The surface covered by this antibody Fv was mostly helical, with an exposed hydrophobic patch flanked by acidic side chains. It belonged to a Rap1a immunity protein domain-containing protein from Alphaproteobacteria. All structures and shifts in binding described here were predicted, and none was measured.

Target sequence: MKTAFGAIAVALALIGSPAHAEEPPEKSLSEFLDECAGNPDYCRAYTHAFIPAFIEKFSFNPDPACVPVEPYEAANTVLQYMFILGVEPEWAERSDGLAMAEAVLESYPCLTDE

Starting binder: VH: QVQLQESGPGLVKPSETLSLTCTVSGFFNTWNYWHWVRQAPGKGLEWLGVIAAGSNTLYNTPFTSRLTISVDTSKNQFSLKLSSVTAADTAVYYCARALSSALAHWGQGTLVTVSS VL: EIVLTQSPDFQSVTPKEKVTITCRASQSAGNYLHWYQQKPDQSPKLLIKHASTLQSGIPSRFSGSGSGTDFTLTINSLEAEDAATYYCQQTYKLPWTFGQGTKLEIK

Modelled complex:
């Protein structure tokens, strides 16, 4: 409960903060991945909540079969990609929100079908 | 809180497969970077490879055809297999965990000797 | 691959003196350069990460500086327990590599 609630609030603050609100400093991808190593339930819940929020925020209208509906399948796939990105110094230093958005788009290119 | 301990045979014959296991105590999960590093007697450190997120492996170039790193989550372990060994593979082998690319946690090391 | 060359290979030093160890990269490593201490018959211990960030639990007499190709580990006021071999490591470009090591002994 607390972890899942906190993950949603942090995700919204990092990717969709209101223009007039003070927000906490964004985490780097490397900091986020370190948290995953110590708290996998938080990381999975955060990513699980991020995906539909990201799709809604950017008004994607994909085929219903694009993103799996099974619990945590999409979150696990996105997290695996984030760990691959984290090997690269350029990505490791970027915000976790930008890295997760990239991981979602790379994992599910059907979101941006032309 | 994370502690790592290498285990496996201390002696391996040439041309055979070196097999080591790193047992992780404390908090273990696949959402990590698990590394193997070795050090030949009297020599420096050599990075062997990493397994990321339980399934994605990257190996140092000389080892790509001989090295396998894998995870057994049911035993809180990750493993190294190095095939076709020679005397040049005699070394102390370390398992390690990376945080922000730095190797923050190390096992105690185990000496493996390759000898007839 | 990025080759790391440390200087000196060996140094005998007096307690309370300042010690400087250098690590030179054959091509830029950005700030993805880490320092380890290894005492005899022990595993390496992380001292400095990302060129200059002191690892938790490491005494403040240790510091790191540099970026790109030239990096320095400094020990201000050497202690007897600092006798060890020191390694730099880059994680900027695969394959990740270590320097050859610098051995410090106490006079």
């Amino acid at each position: 409960m607390k972890t899942a609630f906190g993950a949603i609030a942090v995700a919204l603050a990092l990717i969709g903060s209101p223009a007039h609100a003070e927000e906490p400093p964004e985490k780097s991808l490397s900091e986020f991945l370190d948290e995953c190593a110590g708290n996998p339930d938080y990381c999975r819940a955060y990513t699980h909540a991020f995906i539909p929020a990201f799709i809604e925020k950017f008004s994607f209208n994909p085929d219903p079969a694009c993103v799996p509906v099974e619990p945590y399948e999409a979150a696990n796939t996105v997290l695996q990609y984030m760990f691959i990105l984290g090997v690269e110094p350029e990505w490791a230093e970027r915000s976790d929100g930008l890295a997760m958005a990239e991981a979602v788009l790379e994992s599910y290119p059907c979101l941006t079908d032309e | 809180q994370v502690q790592l301990q290498e285990s496996g045979p201390g002696l391996v014959k040439p041309s055979e497969t070196l097999s080591l296991t790193c047992t992780v105590s404390g908090f273990f999960n696949t959402w990590n970077y698990w590394h193997w590093v070795r050090q030949a007697p009297g020599k420096g450190l050599e990075w062997l490879g990493v397994i990321a997120a339980g399934s994605n492996t990257l190996y140092n170039t000389p080892f790509t055809s001989r090295l396998t790193i894998s995870v057994d989550t049911s035993k809180n372990q990750f493993s190294l297999k190095l095939s076709s060994v020679t005397a040049a593979d005699t070394a102390v082998y370390y398992c390690a965990r990376a945080l922000s690319s730095a190797l923050a946690h190390w096992g105690q090391g185990t000496l493996v000797t390759v000898s007839s | 691959e990025i080759v790391l060359t440390q200087s000196p290979d060996f140094q005998s030093v007096t307690p309370k003196e300042k010690v400087t160890i250098t690590c030179r990269a054959s091509q830029s490593a950005g700030n993805y350069l880490h320092w380890y201490q290894q005492k005899p018959d022990q595993s390496p211990k992380l001292l400095i990460k990302h060129a200059s960030t002191l690892q938790s639990g490491i005494p403040s007499r240790f510091s790191g500086s540099g970026s790109g190709t030239d990096f320095t580990l400094t020990i201000n006021s050497l202690e007897a327990e600092d006798a060890a071999t020191y390694y730099c490591q880059q994680t900027y470009k695969l394959p990740w590599t270590f320097g050859q090591g610098t051995k410090l002994e106490i006079k």

Binder residues are marked HC for the heavy chain or LC for the light chain, and are numbered sequentially along each. Every mutant was built on and compared with the baseline, the best design up to that point.

With asparagine in place of HC Ser100, the binder was predicted to hold the target more loosely. In CDR-H3, the serine had hydrogen-bonded to target Asp34 through both side chain and backbone. The longer amide may not have fitted that geometry, although the mutant could not be placed reliably enough to tell. Serine stayed.

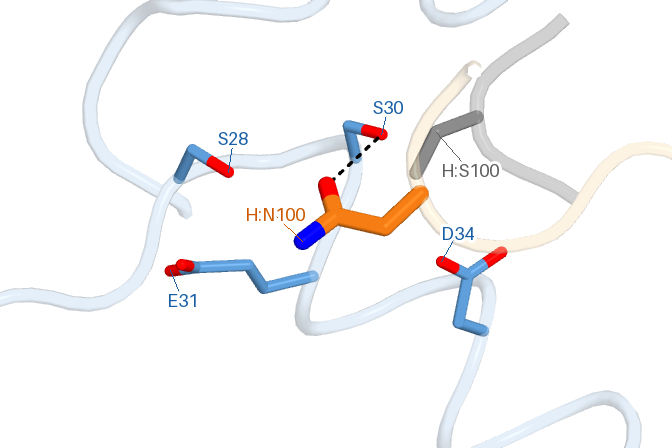
Asparagine (orange) in place of HC Ser100 (gray), with target Ser28, Ser30, Glu31 and Asp34 in blue. Dashes in these pictures mark polar contacts in a single prediction; the text follows the consensus of the predictions, so the two can differ.

Carrying valine in place of HC Trp31, leucine in place of HC Asn56 and lysine in place of HC Leu99, the binder formed a far weaker predicted interaction than the baseline. The CDR-H1 tryptophan had lain across target Cys36, Pro40, Asn76, Leu79, Gln80 and Phe83, a span that valine could hardly cover. HC Asn56 had rested against target Ile84, while HC Leu99 had only grazed target Asp34 and Ala37. Losing the indole ring was a plausible cause, but the changes came together and yielded no trustworthy structure.

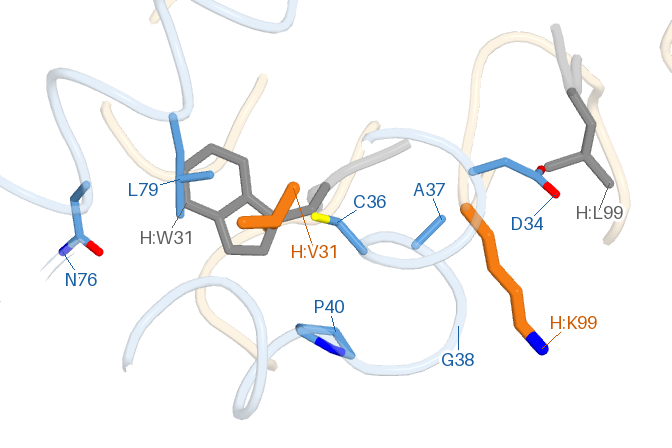
Valine in place of HC Trp31 and lysine in place of HC Leu99, with target Asp34, Cys36, Ala37, Pro40, Asn76 and Leu79.

The complex with leucine in place of HC Asn32, proline in place of HC Tyr33 and tyrosine in place of HC Ser100 was computed to be much less tight than the baseline. HC Asn32 had sat against target Ala37, and HC Tyr33 had both leaned on target Phe83 and hydrogen-bonded to its backbone. The new arrangement was uncertain, but proline offers neither an aromatic ring nor a hydrogen-bond donor, and a bulky residue at HC 100 may have disturbed the bonds to target Asp34.

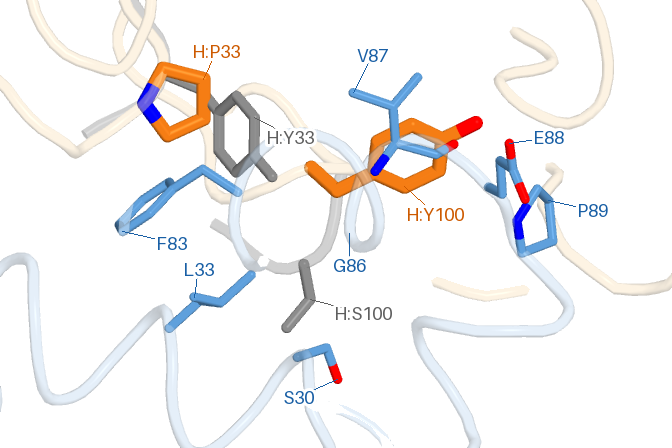
Tyrosine in place of HC Ser100 and proline in place of HC Tyr33, overlaid on the baseline pose near target Ser30, Leu33, Phe83 and Val87.

Relative to the baseline, leucine in place of LC Tyr92 greatly weakened the predicted association. This CDR-L3 tyrosine had lain against target Pro89. Aromatic faces pair well with proline rings, so the result suggested that hydrophobicity alone was insufficient here, though the leucine's own contacts could not be established.

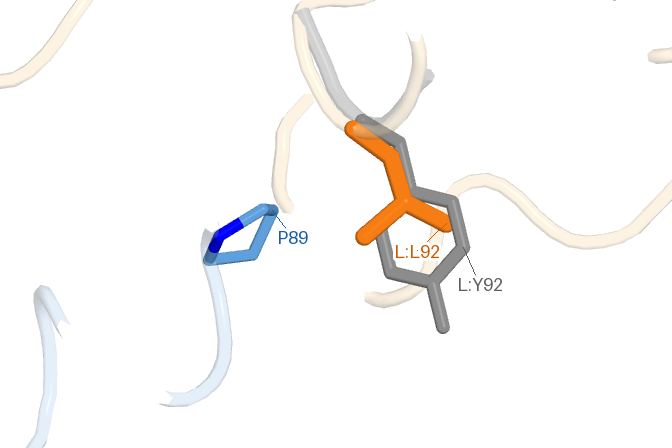
Leucine in place of LC Tyr92, overlaid on the baseline pose beside target Pro89.

With aspartate in place of HC Phe27, threonine in place of HC Trp31 and histidine in place of LC Tyr32, the binder was expected to bind far more loosely. HC Phe27 had covered target Gly38 and Pro40, while LC Tyr32 in CDR-L1 had touched target Pro89 and hydrogen-bonded to Glu93. No dependable model emerged. Shrinking these aromatics and the tryptophan to smaller, polar residues probably cost packing surface on both chains.

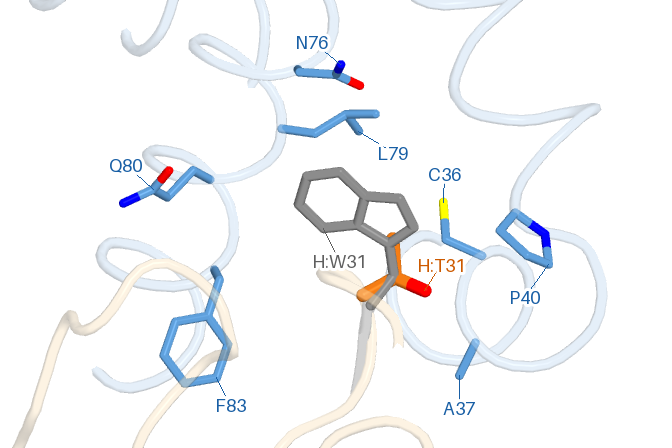
Threonine in place of HC Trp31, with target Cys36, Pro40, Asn76, Leu79, Gln80 and Phe83.

Carrying arginine in place of both HC Phe27 and HC Asn56, and aspartate in place of LC Leu94, the binder had a much weaker computed interaction than the baseline. The original residues had met uncharged parts of the target: Gly38 and Pro40 for the phenylalanine, Ile84 for the asparagine and, faintly, Val87 for the leucine. Burying charges there could be costly, but the mutant's position was too uncertain to confirm this. The starting design remained the baseline.

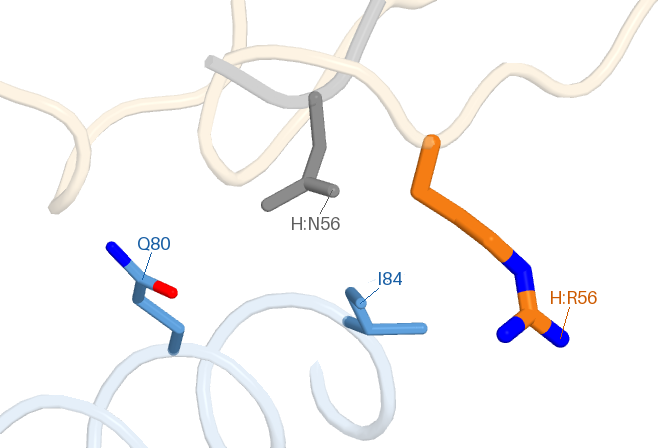
Arginine in place of HC Asn56, with target Gln80 and Ile84.

The complex with valine in place of HC Ala104 was predicted to be far tighter than the baseline. Neither residue at this CDR-H3 position made a lasting contact with the target, so the contacts did not explain the gain. The larger, branched side chain may have steadied the loop from within the antibody. This mutant became the baseline.

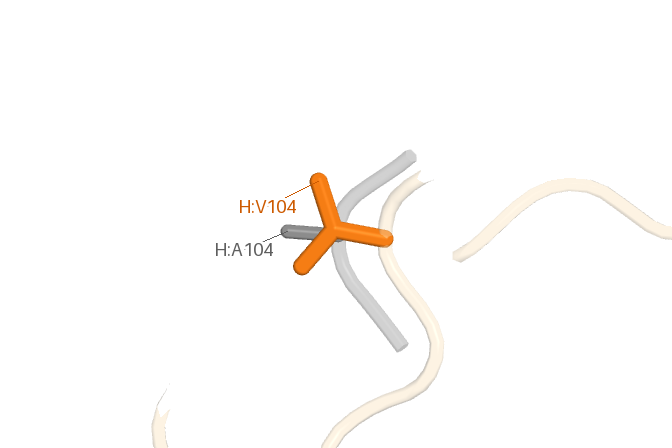
Valine in place of HC Ala104, with no target residue near enough to be drawn.

Relative to that new baseline, leucine in place of HC Trp31, glutamate in place of HC Leu99 and lysine in place of LC Tyr32 sharply weakened the modelled association. HC Leu31 still reached target Pro40, Leu79 and Phe83, but gave up Cys36, Asn76 and Gln80. HC Leu99 had by now settled against target Asp34, which the like-charged glutamate merely brushed. LC Lys32 formed a salt bridge with target Glu93 but left Pro89, and HC Ser100 lost a hydrogen bond to target Ser30. The new ion pair apparently could not repay the combined losses.

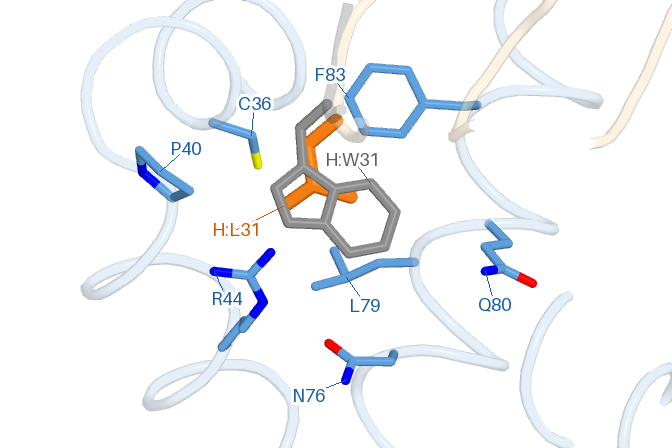
Leucine in place of HC Trp31, with target Cys36, Pro40, Asn76, Leu79, Gln80 and Phe83.

With tryptophan in place of HC Asn32, the binder was predicted to grip the target much more loosely. The asparagine had fitted against target Ala37, where there was probably too little room for an indole. That remained an inference, since the mutant had no well-defined placement.

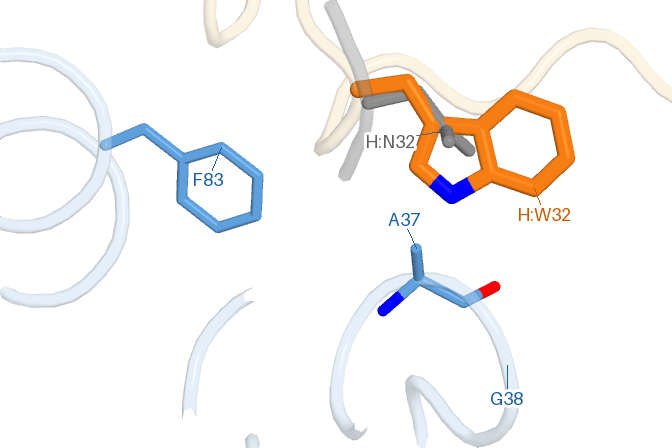
Tryptophan in place of HC Asn32, with target Ala37, Gly38 and Phe83.

Carrying isoleucine in place of both HC Tyr33 and LC Tyr92, and tryptophan in place of LC Tyr32, the binder formed a far weaker computed interaction than the baseline. HC Tyr33 had contacted target Phe83 and Val87, and both LC tyrosines had met target Pro89. The changes removed the hydroxyls available to bond with the target's Phe83 backbone and Glu93, and reshaped the packing surface. Without a reliable structure or separate tests, the loss could not be apportioned.

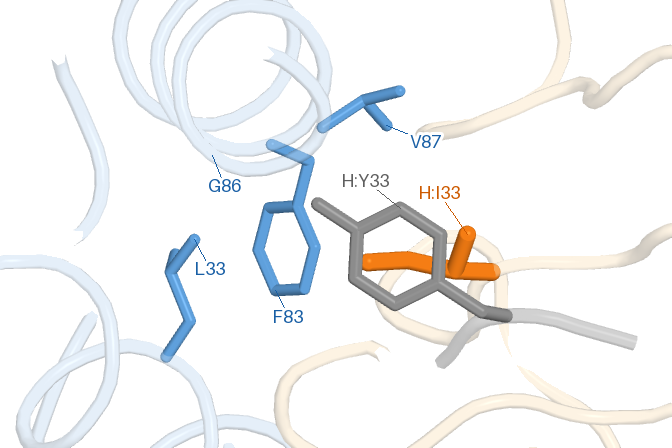
Isoleucine in place of HC Tyr33, with target Leu33, Phe83, Gly86 and Val87.

The complex with serine in place of HC Phe27, glycine in place of HC Ser55 and leucine in place of LC Tyr32 was modelled as much less tight than the baseline. HC Phe27 had been covering target Ala37 and Gly38, whereas HC Ser55 had scarcely reached target Gln80. The new contacts were unresolved, but serine offers little packing surface and leucine cannot reproduce the tyrosine's hydrogen bond to target Glu93. Either could have mattered.

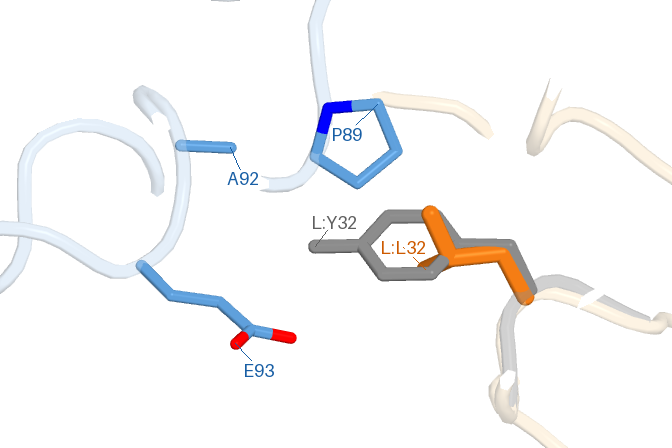
Leucine in place of LC Tyr32, overlaid on the baseline pose near target Pro89, Ala92 and Glu93.

Relative to the baseline, leucine in place of HC Ala52 greatly strengthened the predicted association. The CDR-H2 alanine had made no persistent contact, whereas leucine reached target Phe83 and Ile84. Covering this hydrophobic patch seemingly outweighed the contacts lost between HC Trp31 and target Cys36, and between HC Tyr33 and target Val87. The leucine joined HC Val104 in the baseline.

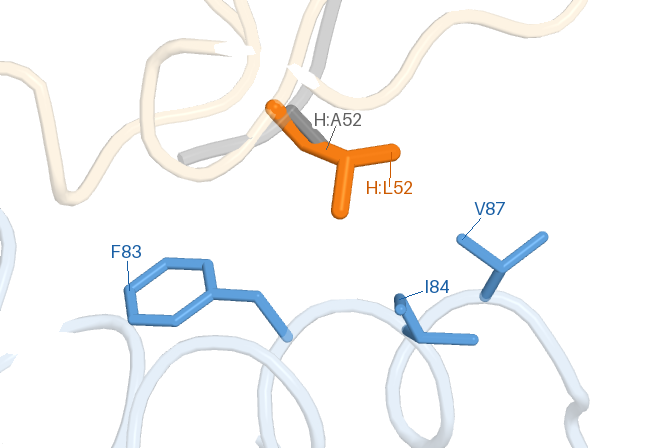
Leucine in place of HC Ala52, with target Phe83, Ile84 and Val87.

With tyrosine in place of HC Leu99, the binder was expected to hold the target more loosely. Leucine had rested on target Asp34, and tyrosine touched Ala37 as well, so the contacts alone did not account for the decline. Perhaps the ring was harder for CDR-H3 to accommodate. Leucine was retained.

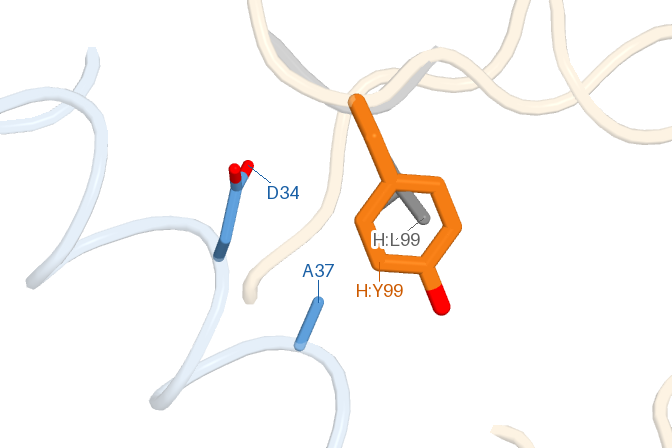
Tyrosine in place of HC Leu99, with target Asp34 and Ala37.

Carrying valine in place of HC Thr30, phenylalanine in place of HC Leu52 and glutamate in place of LC Gln55, the binder formed a stronger predicted interaction than the baseline. Phenylalanine kept the contacts with target Phe83 and Ile84 and extended to Val87, while HC Asn32 gained a hydrogen bond to the backbone of target Ala37. Neither HC 30 in CDR-H1 nor LC 55 in CDR-L2 consistently touched the target, before or after. Fuller hydrophobic coverage was a reasonable explanation, but no mutant isolated it. All three changes were carried forward.

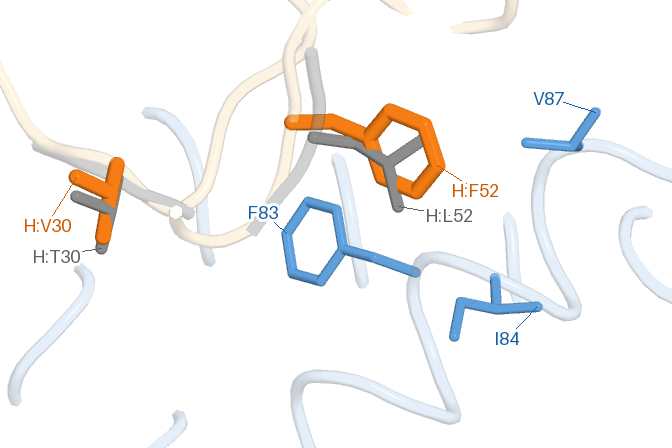
Phenylalanine in place of HC Leu52 and valine in place of HC Thr30, with target Phe83, Ile84 and Val87.

The complex with isoleucine in place of HC Leu58 was computed to be about as tight as the baseline. Both isomers lay against target Val87, suggesting that this CDR-H2 position tolerated either branching pattern. The baseline kept its leucine.

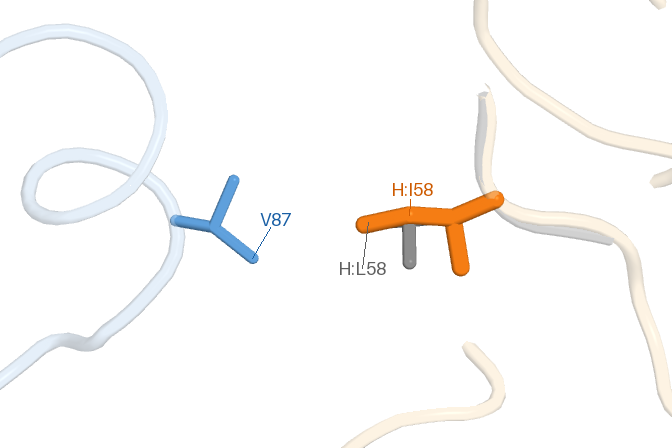
Isoleucine in place of HC Leu58, with target Val87.

Relative to the baseline, serine in place of HC Arg97 severely weakened the predicted association. From the base of CDR-H3, arginine had hydrogen-bonded to the backbone of target Ala37. Serine was presumably too short to do so, and may also have supported the loop less well, although no convincing structure was available to check. Arginine stayed.

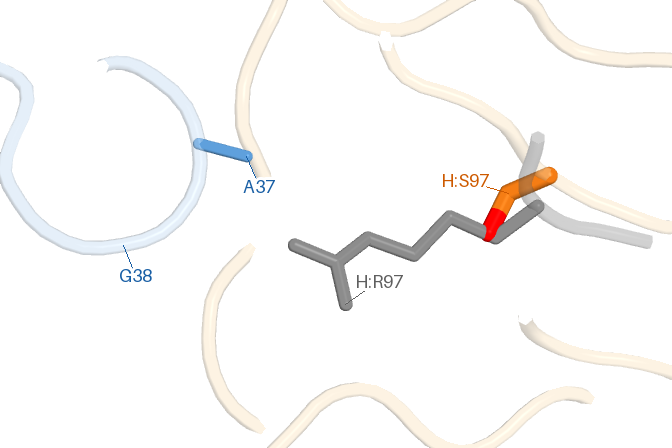
Serine in place of HC Arg97, with target Ala37 and Gly38.

The best design overall therefore differed from the start by HC Val30, HC Phe52, HC Val104 and LC Glu55. It was predicted to bind far more tightly than the starting binder, and its interface was modelled with confidence.

Final binder: VH: QVQLQESGPGLVKPSETLSLTCTVSGFFNVWNYWHWVRQAPGKGLEWLGVIFAGSNTLYNTPFTSRLTISVDTSKNQFSLKLSSVTAADTAVYYCARALSSALVHWGQGTLVTVSS VL: EIVLTQSPDFQSVTPKEKVTITCRASQSAGNYLHWYQQKPDQSPKLLIKHASTLESGIPSRFSGSGSGTDFTLTINSLEAEDAATYYCQQTYKLPWTFGQGTKLEIK

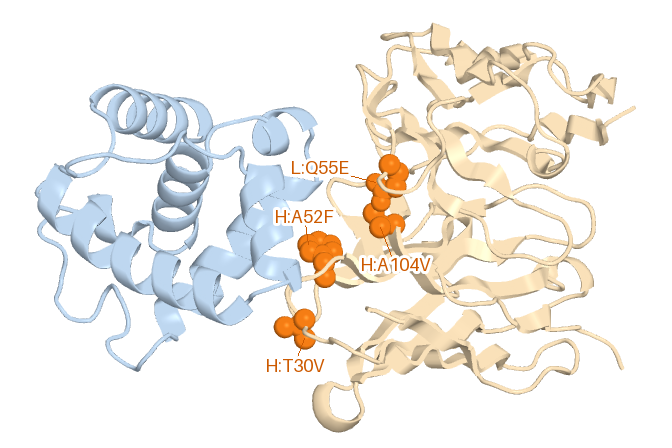
The whole final complex, with the target in pale blue, the binder in pale orange and side chains that differ from the start as orange spheres.

Against this target, the predictions favored broad aromatic coverage: tryptophan at HC 31 across target Pro40, Leu79 and Phe83, tyrosine at HC 33 on target Phe83, phenylalanine at HC 27 over target Ala37 and Gly38, and tyrosines at LC 32 and LC 92 around target Pro89. Of these, only LC Tyr92 was tested alone. They also favored a large hydrophobic residue at HC 52 for target Phe83 and Ile84, leucine or isoleucine at HC 58 for target Val87, and valine away from the interface at HC 104.

The preferred polar contacts came from a small serine at HC 100 for target Ser30 and Asp34, and from a compact asparagine at HC 32 and a long arginine at HC 97 for the backbone of target Ala37. The predictions argued against added bulk at HC 32, HC 99 or HC 100, against shortening HC Arg97, and against combinations that traded interface aromatics for smaller or charged residues.